Researcher: The target is the ESX secretion-associated protein EspG from Nocardia: MNRTWEFTDLEFRVLCERYGDSRIPEPLTYLARIRYAEDYDRAKFEVWERLRATADPDLREIIPILIRPEVSVRVLTWYDRGRDDPALWVRARGGRTGARGYLVVQKPGETVEHSGGYVIHDCGPRGLAEAIVRLLPPGVEAGRAGSIPVVAEHVDDLESYGGVRSLVTDDRDDSGIVRSRRFFETPAERTGAVTVHQGHSRYGPRGIIEHILLWRDLPGDGRYVIELPSAAPMAIGMGRKWLTKKIDDAVETMLDRTESHWELRG

The starting nanobody is: QLQLVESGGGLVQAGGSMRLSCAASGTSSIFAMGWHRQAPGKQRELVAKITFGGSSYDDSVKGRFTISRDNTKNTVYLQMNSLKVEDTAVYYCAAVDIARGFKLYWGQGTQVTVSS

Co-folded model of the target and the binder:
Amino acid sequence: MNRTWEFTDLEFRVLCERYGDSRIPEPLTYLARIRYAEDYDRAKFEVWERLRATADPDLREIIPILIRPEVSVRVLTWYDRGRDDPALWVRARGGRTGARGYLVVQKPGETVEHSGGYVIHDCGPRGLAEAIVRLLPPGVEAGRAGSIPVVAEHVDDLESYGGVRSLVTDDRDDSGIVRSRRFFETPAERTGAVTVHQGHSRYGPRGIIEHILLWRDLPGDGRYVIELPSAAPMAIGMGRKWLTKKIDDAVETMLDRTESHWELRG
Amino acid sequence: QLQLVESGGGLVQAGGSMRLSCAASGTSSIFAMGWHRQAPGKQRELVAKITFGGSSYDDSVKGRFTISRDNTKNTVYLQMNSLKVEDTAVYYCAAVDIARGFKLYWGQGTQVTVSS
């Protein structure tokens, strides 16, 4: 049985400030409901006095793991026809440090930028990927076209945005280009991403510091996942179980890079 | 076609603040947006980017600049605080469009001048 903690928008804001020395972390959102600065500061102080007296002492360890873990995970999804509806967004942030894993999930507020509160889940060492996929709409099948090449513009600066390489410069086989164009021109019903980031390290960044699993759910078809960075990116029809494994592998691979820093040091 | 329109540039004294904005228009899904800058005699460099899962910054602007995105309007902002003369450059908005296979689009640029 996994423990959970539930907080209002202001309570979690105060915990992040006091235990994490941080604003609300991405991809979570927060807009203050109290208009005047003096009243807002008073409300934060009153919330802090209550939290320091009554909150679970484990939060002193949990909050830093959500903000500055060894491996950070960010989850953001929406419906392409409903971007103004807060209930149609999923915003979550995960963190892994050693054997500990936590996921904070935003509850919808009155706008897409307001928060209705946050729920923290204790995922332990192996539960983070499953907890993330449980946030997604159930019953979405793997896309039926199998694999589709991803063809992007050949521009040096594009690598700054995820390491996508264009296949357009090799025109020996134009069928991949056409299939890529047709795929991307098809409007998605839902779009989402899980981004796995290398967190804090004594030696700075090592290797790939960001791994992206981006998906598009096509109406009447299913989910296609694009894994980035890649020398030859593909959109792959991928169901729930395969996506869970992909997320888990990405997290564990990033954790192993952090541990290799220690081994190199001797 | 995706079009990017920057606004908000101009002249500012060192230590001051400035906010740039960039609106993307079209029917495309935007994967990422970012700001680049090109100082006189230098190559264009990435300043800040924002993707689905978050933001990142060049080390020279960390703590001073903040990138943010309004996904409902496909608009990106760059809040620049504690500006230095070294921040003087043409600032370009960039966006990566999913609908065209991750095609990278550029704005026309907006001049930011920081005087001492």
């Amino acid at each position: 049985m996994n423990r959970t903690w539930e907080f209002t928008d202001l309570e979690f804001r105060v915990l992040c400030e006091r235990y994490g020395d941080s604003r609300i972390p991405e991809p979570l959102t927060y807009l203050a409901r109290i208009r005047y600065a003096e009243d807002y500061d008073r409300a934060k102080f009153e919330v802090w006095e209550r939290l320091r007296a009554t909150a679970d002492p484990d939060l002193r360890e949990i909050i830093p793991i959500l903000i500055r873990p060894e491996v950070s995970v960010r989850v953001l999804t929406w419906y392409d026809r409903g971007r103004d509806d807060p209930a149609l967004w999923v915003r979550a942030r995960g963190g892994r440090t050693g054997a500990r894993g936590y996921l904070v999930v935003q509850k919808p507020g009155e706008t897409v930028e307001h928060s209705g509160g946050y729920v923290i889940h204790d995922c332990g060492p192996r539960g983070l990927a499953e907890a993330i996929v449980r946030l997604l709409p159930p019953g979405v099948e793997a896309g039926r076209a199998g694999s589709i090449p991803v063809v992007a513009e050949h521009v040096d600066d594009l690598e700054s945005y995820g390491g996508v390489r264009s296949l357009v410069t090799d025109d020996r086989d134009d069928s991949g280009i056409v299939r890529s164009r047709r795929f991307f021109e098809t409007p998605a019903e839902r779009t989402g991403a899980v981004t796995v980031h290398q967190g804090h390290s004594r030696y700075g960044p090592r290797g790939i510091i960001e791994h992206i699993l981006l998906w598009r759910d096509l109406p009447g078809d299913g989910r296609y996942v694009i894994e980035l960075p890649s020398a030859a990116p593909m959109a792959i029809g991928m169901g729930r179980k395969w996506l869970t494994k992909k997320i888990d592998d990405a997290v564990e691979t990033m954790l192993d890079r952090t541990e290799s820093h220690w081994e190199l040091r001797g | 076609q995706l079009q990017l329109v920057e606004s908000g540039g101009g002249l500012v004294q060192a230590g001051g603040s400035m906010r740039l904005s960039c609106a993307a228009s079209g029917t495309s899904s935007i994967f990422a947006m970012g700001w680049h800058r090109q100082a006189p005699g230098k190559q264009r460099e990435l300043v800040a980017k924002i993707t689905f899962g978050g933001s990142s910054y060049d080390d020279s602007v960390k703590g001073r600049f903040t990138i943010s995105r309004d996904n409902t309007k496909n608009t990106v902002y760059l809040q620049m605080n504690s500006l230095k003369v070294e921040d003087t450059a043409v600032y370009y908005c960039a966006a990566v469009d999913i609908a065209r296979g991750f095609k990278l689009y550029w704005g026309q640029g907006t001049q930011v001048t920081v005087s001492s």

Modeller: All structures and binding outcomes here are computed predictions, not measurements.

Researcher: Numbering sequentially along each chain, what does Ser28→Thr in the binder's CDR1 do?

Modeller: Predicted binding is essentially unchanged. Ser28 has no stable partner, while Thr28 hydrogen-bonds to target Arg83 through its backbone, with no evident benefit. The starting nanobody remains the template, the best design so far on which each replacement is made.

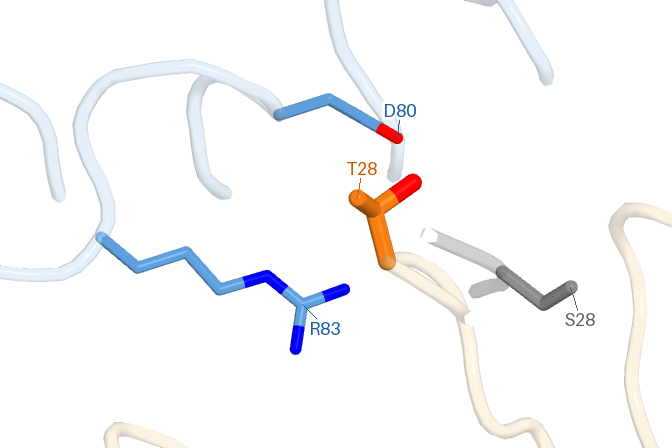
Ser28→Thr beside target Asp80 and Arg83, with the old side chain gray, the new one orange and target residues blue. Here and below, any dashes link polar atoms that lie close in one sampled model; the text goes by what most predictions agree on, which may be fewer bonds.

Researcher: And Phe31→Arg, also in CDR1?

Modeller: That design is predicted to bind more weakly. Phe31 rests against target Ile212 and Leu214, and a charged group probably suits that hydrophobic patch poorly. The arginine design cannot be placed reliably, so its contacts are unknown. Phe31 stays.

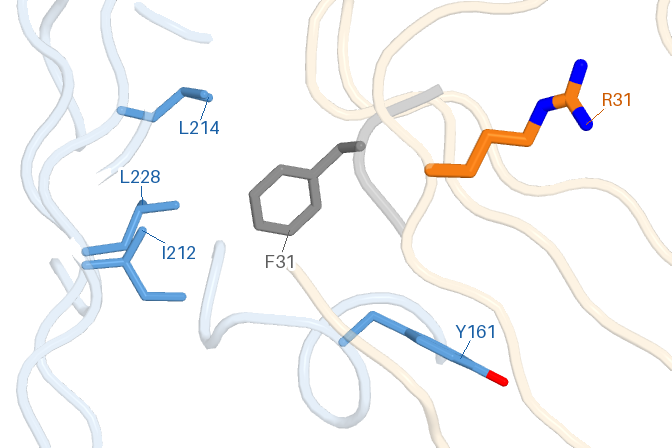
Phe31→Arg with target Tyr161, Ile212, Leu214 and Leu228.

Researcher: What about Ala32→Val next door?

Modeller: It underperforms in silico by a wide margin and is dropped. The methyl group of Ala32 sits against target Tyr161. Branched valine may be too bulky there, though the prediction offers no trustworthy pose to confirm it.

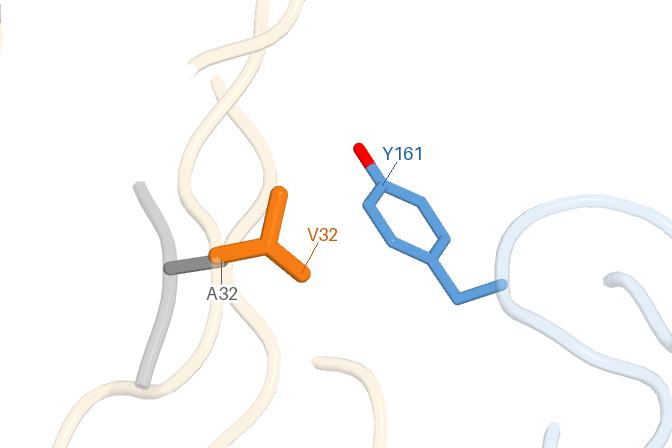
Ala32→Val beside target Tyr161.

Researcher: How does Gly53→Phe in CDR2 fare?

Modeller: Weaker binding is predicted, so glycine stays. The backbone of Gly53 hydrogen-bonds to target Arg74, while the phenylalanine design has no dependable placement. A large ring could keep the loop from approaching so closely.

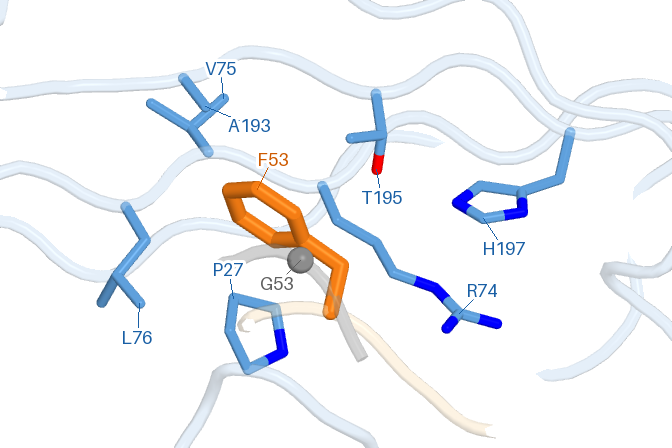
Gly53→Phe among target residues including Pro27, Arg74, Leu76 and Thr195.

Researcher: And Gly34→Tyr, back in CDR1?

Modeller: This design underperforms the template in silico and is set aside. Gly34 only grazes target Tyr161, and with tyrosine the binding geometry becomes uncertain. There may simply be no room for another ring.

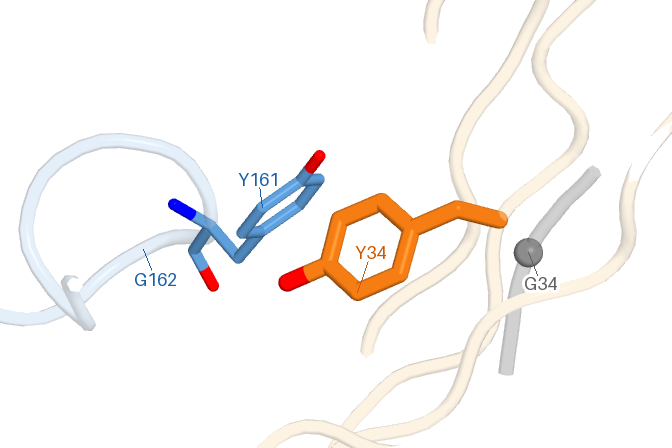
Gly34→Tyr near target Tyr161 and Gly162.

Researcher: What happens with Thr51→Lys in CDR2?

Modeller: The design is predicted to bind much more tightly and becomes the template. Thr51 scarcely reaches target Glu210. Lys51 forms a salt bridge with it, hydrogen-bonds to the backbone of target Tyr161 and lies against target Ile212. Lysine seems to suit this mixed surface, offering a hydrocarbon stem for packing and a charged tip for the polar groups. Elsewhere, binder Phe31 shifts from target Leu214 to Leu228, binder Ile98 picks up Leu214, and binder Leu104 loses target Leu158.

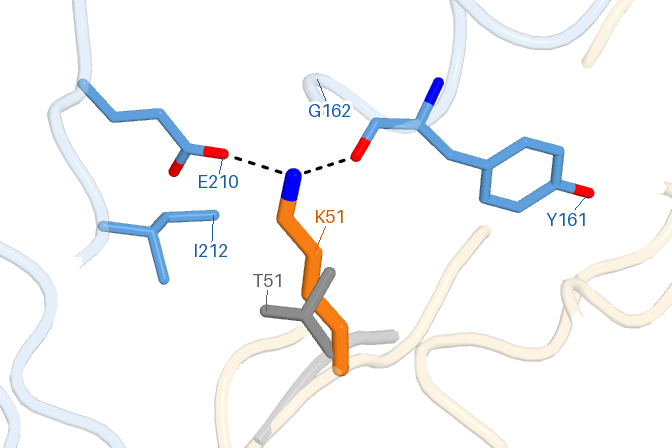
Thr51→Lys with target Tyr161, Gly162, Glu210 and Ile212.

Researcher: With Lys51 in place, what does Ile98→Arg in CDR3 do?

Modeller: Predicted binding weakens, and Ile98 is kept. Isoleucine contacts target Phe184 and Leu214, whereas arginine retains only Phe184. Binder Phe31 also trades target Ile212 for Leu214. A compact nonpolar side chain probably fits this greasy surface better than a long charged one.

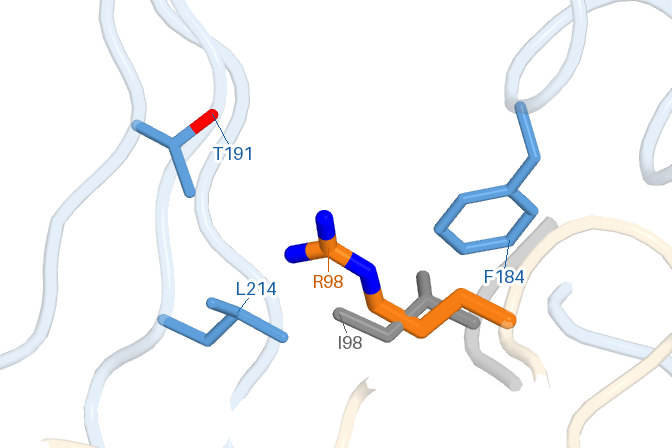
Ile98→Arg with target Phe184, Thr191 and Leu214.

Researcher: What does Gly53→Phe do on this template?

Modeller: It is predicted to bind far more weakly and is discarded. Gly53 lightly brushes target Glu26, Pro27, Arg74 and Leu76, and phenylalanine presses against them all. However, binder Ser55 loses its hydrogen bonds to Glu26, and binder Lys51 loses its bond to the target Tyr161 backbone. The ring appears to displace the loop, gaining local packing at its neighbours' expense.

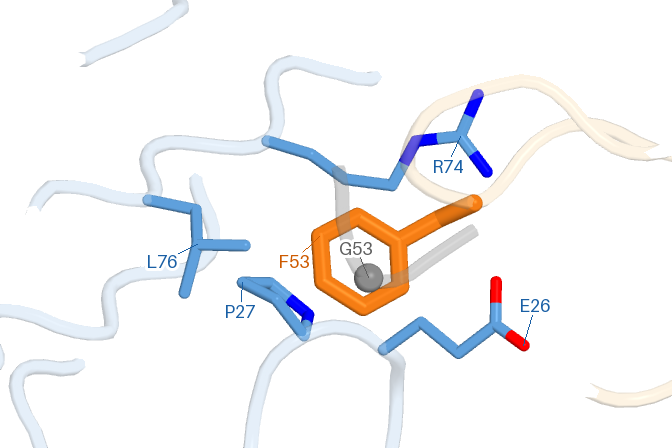
Gly53→Phe with target Glu26, Pro27, Arg74 and Leu76.

Researcher: And Ser55→Gly, in the same loop?

Modeller: That replacement underperforms in silico. Ser55 hydrogen-bonds to target Glu26 through both backbone and side chain, while Gly55 holds no lasting contact. Glycine lacks the hydroxyl, and its flexibility may loosen the backbone bond too. The template keeps serine.

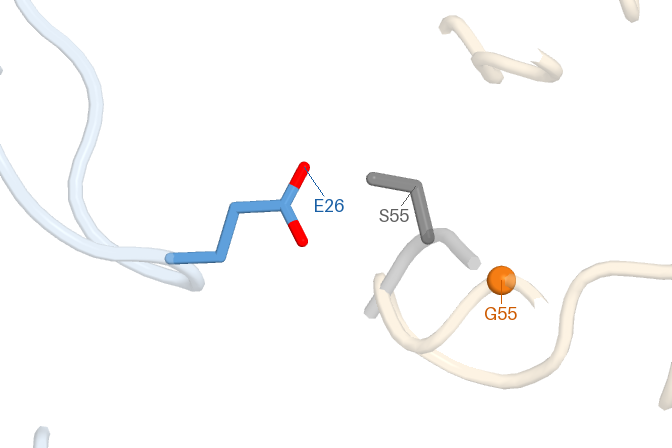
Ser55→Gly beside target Glu26.

Researcher: How about Lys51→Ile?

Modeller: Much weaker binding is predicted, so lysine stays. Isoleucine leans on target Tyr161 but gives up the hydrogen bond to its backbone, the Glu210 salt bridge and the Ile212 contact. Binder Phe31 also loses target Leu228, and binder Ile98 loses target Phe184. Together with the threonine result, this suggests that the position needs reach and positive charge.

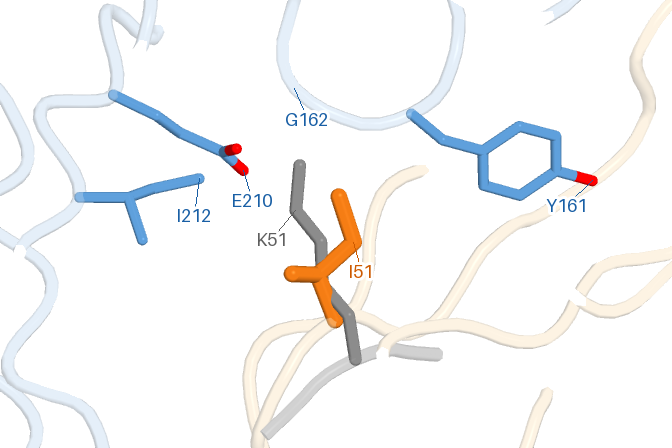
Lys51→Ile with target Tyr161, Gly162, Glu210 and Ile212.

Researcher: What comes of Phe102→Val in CDR3?

Modeller: The design underperforms heavily in silico. Phe102 nestles among target Val150, Leu158, Val164, Leu214 and Leu228. Valine keeps Val150 and Leu158, adds target Ala152 and makes backbone hydrogen bonds with target Val151 and Glu153. Those gains, and others elsewhere, apparently cannot replace a ring that spans the hydrophobic pocket. Phe102 is retained.

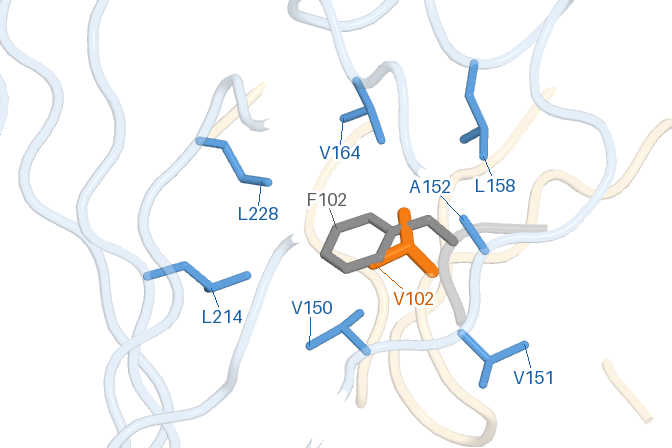
Phe102→Val among target residues including Val150, Leu158, Val164, Leu214 and Leu228.

Researcher: And Arg100→Gly, also in CDR3?

Modeller: It performs about the same in silico, leaving the template unchanged. Arg100 has no consistent target contact in the template, and glycine only skims target Phe184. Binder Leu46 now meets target Ser160, and binder Ile98 meets target Arg216, without a net gain. The arginine looks dispensable.

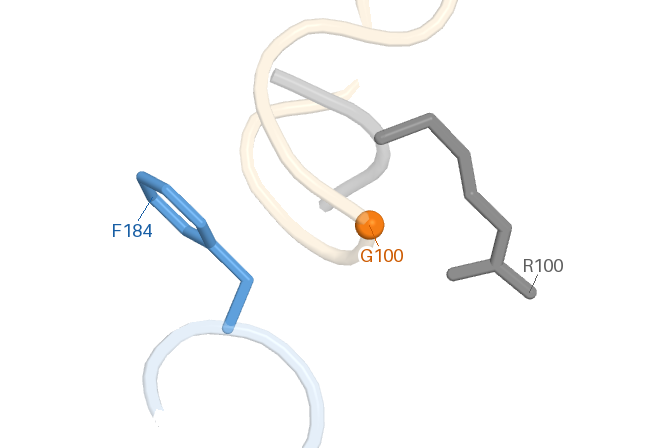
Arg100→Gly near target Phe184.

Researcher: What about its neighbour, Ala99→Ile?

Modeller: This one is predicted to bind more weakly, so alanine stays. Ala99 makes glancing contact with target Phe184, and isoleucine does no more than glance off Phe184 and Glu185, while binder Phe52 gains target Ile212. These contacts do not explain the decline.

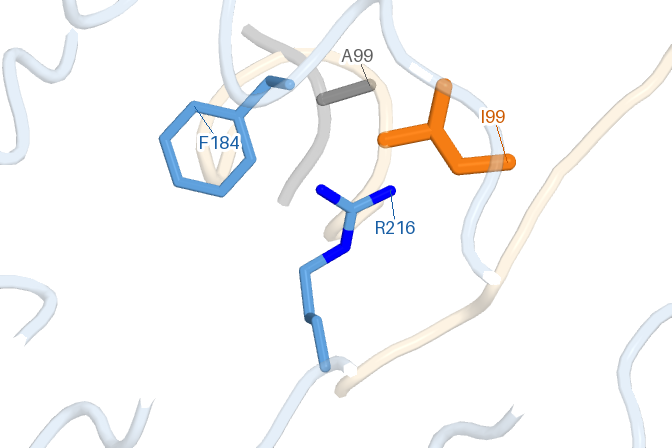
Ala99→Ile near target Phe184 and Arg216.

Researcher: How does Arg100→Ser fare?

Modeller: It outperforms the template in silico and is carried forward. Neither arginine nor serine holds a steady contact with the target. Elsewhere, binder Arg44 regains a salt bridge with target Asp157 seen in the starting design, and binder Asn74 hydrogen-bonds to target Arg83. Since glycine brings no gain, removing the charge is unlikely to be the whole reason. Serine may favor a useful loop shape, but the local contacts leave the cause open.

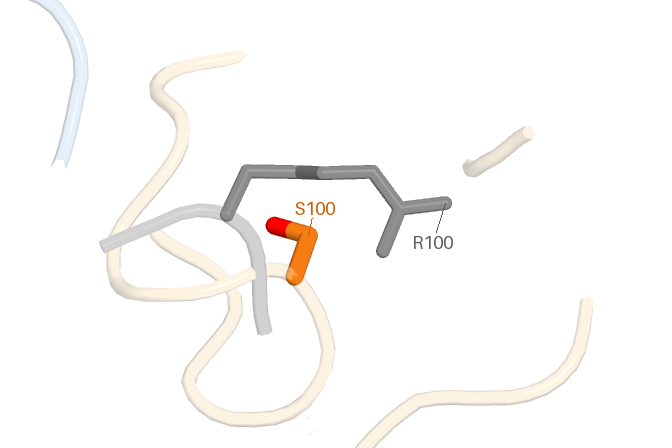
Arg100→Ser, with no target residue close enough to be drawn.

Researcher: Which design is best overall?

Modeller: The one combining Thr51→Lys and Arg100→Ser, which has a confidently modelled interface and is predicted to bind much more tightly than the start: QLQLVESGGGLVQAGGSMRLSCAASGTSSIFAMGWHRQAPGKQRELVAKIKFGGSSYDDSVKGRFTISRDNTKNTVYLQMNSLKVEDTAVYYCAAVDIASGFKLYWGQGTQVTVSS

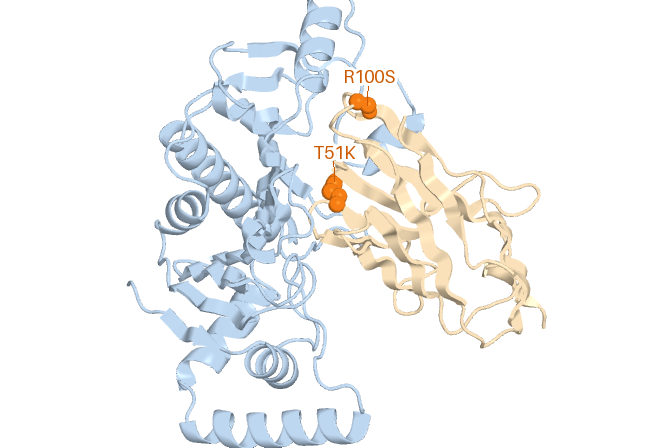
The final complex, with the target pale blue, the binder pale orange and the side chains that differ from the start as orange spheres.

Researcher: So what does this target want from a binder?

Modeller: The predictions favor hydrophobic packing flanked by well-placed polar groups. Aromatic Phe31 and Phe102 and aliphatic Ile98 on the binder cover the target surface around Phe184, Ile212, Leu214 and Leu228. Binder position 51 does best with lysine reaching target Glu210, and position 55 with serine bonding to target Glu26. Binder Phe52 and the framework residues facing target Asp157 and Tyr161 also make contacts, though no replacement tests them.

Small residues are favored at binder positions 32, 34, 53 and 99, and serine at 100. The predictions argue against arginine at 31 or 98, shrinking the ring at 102 to valine, and adding bulk where the binder already lies close to target Tyr161 or Arg74.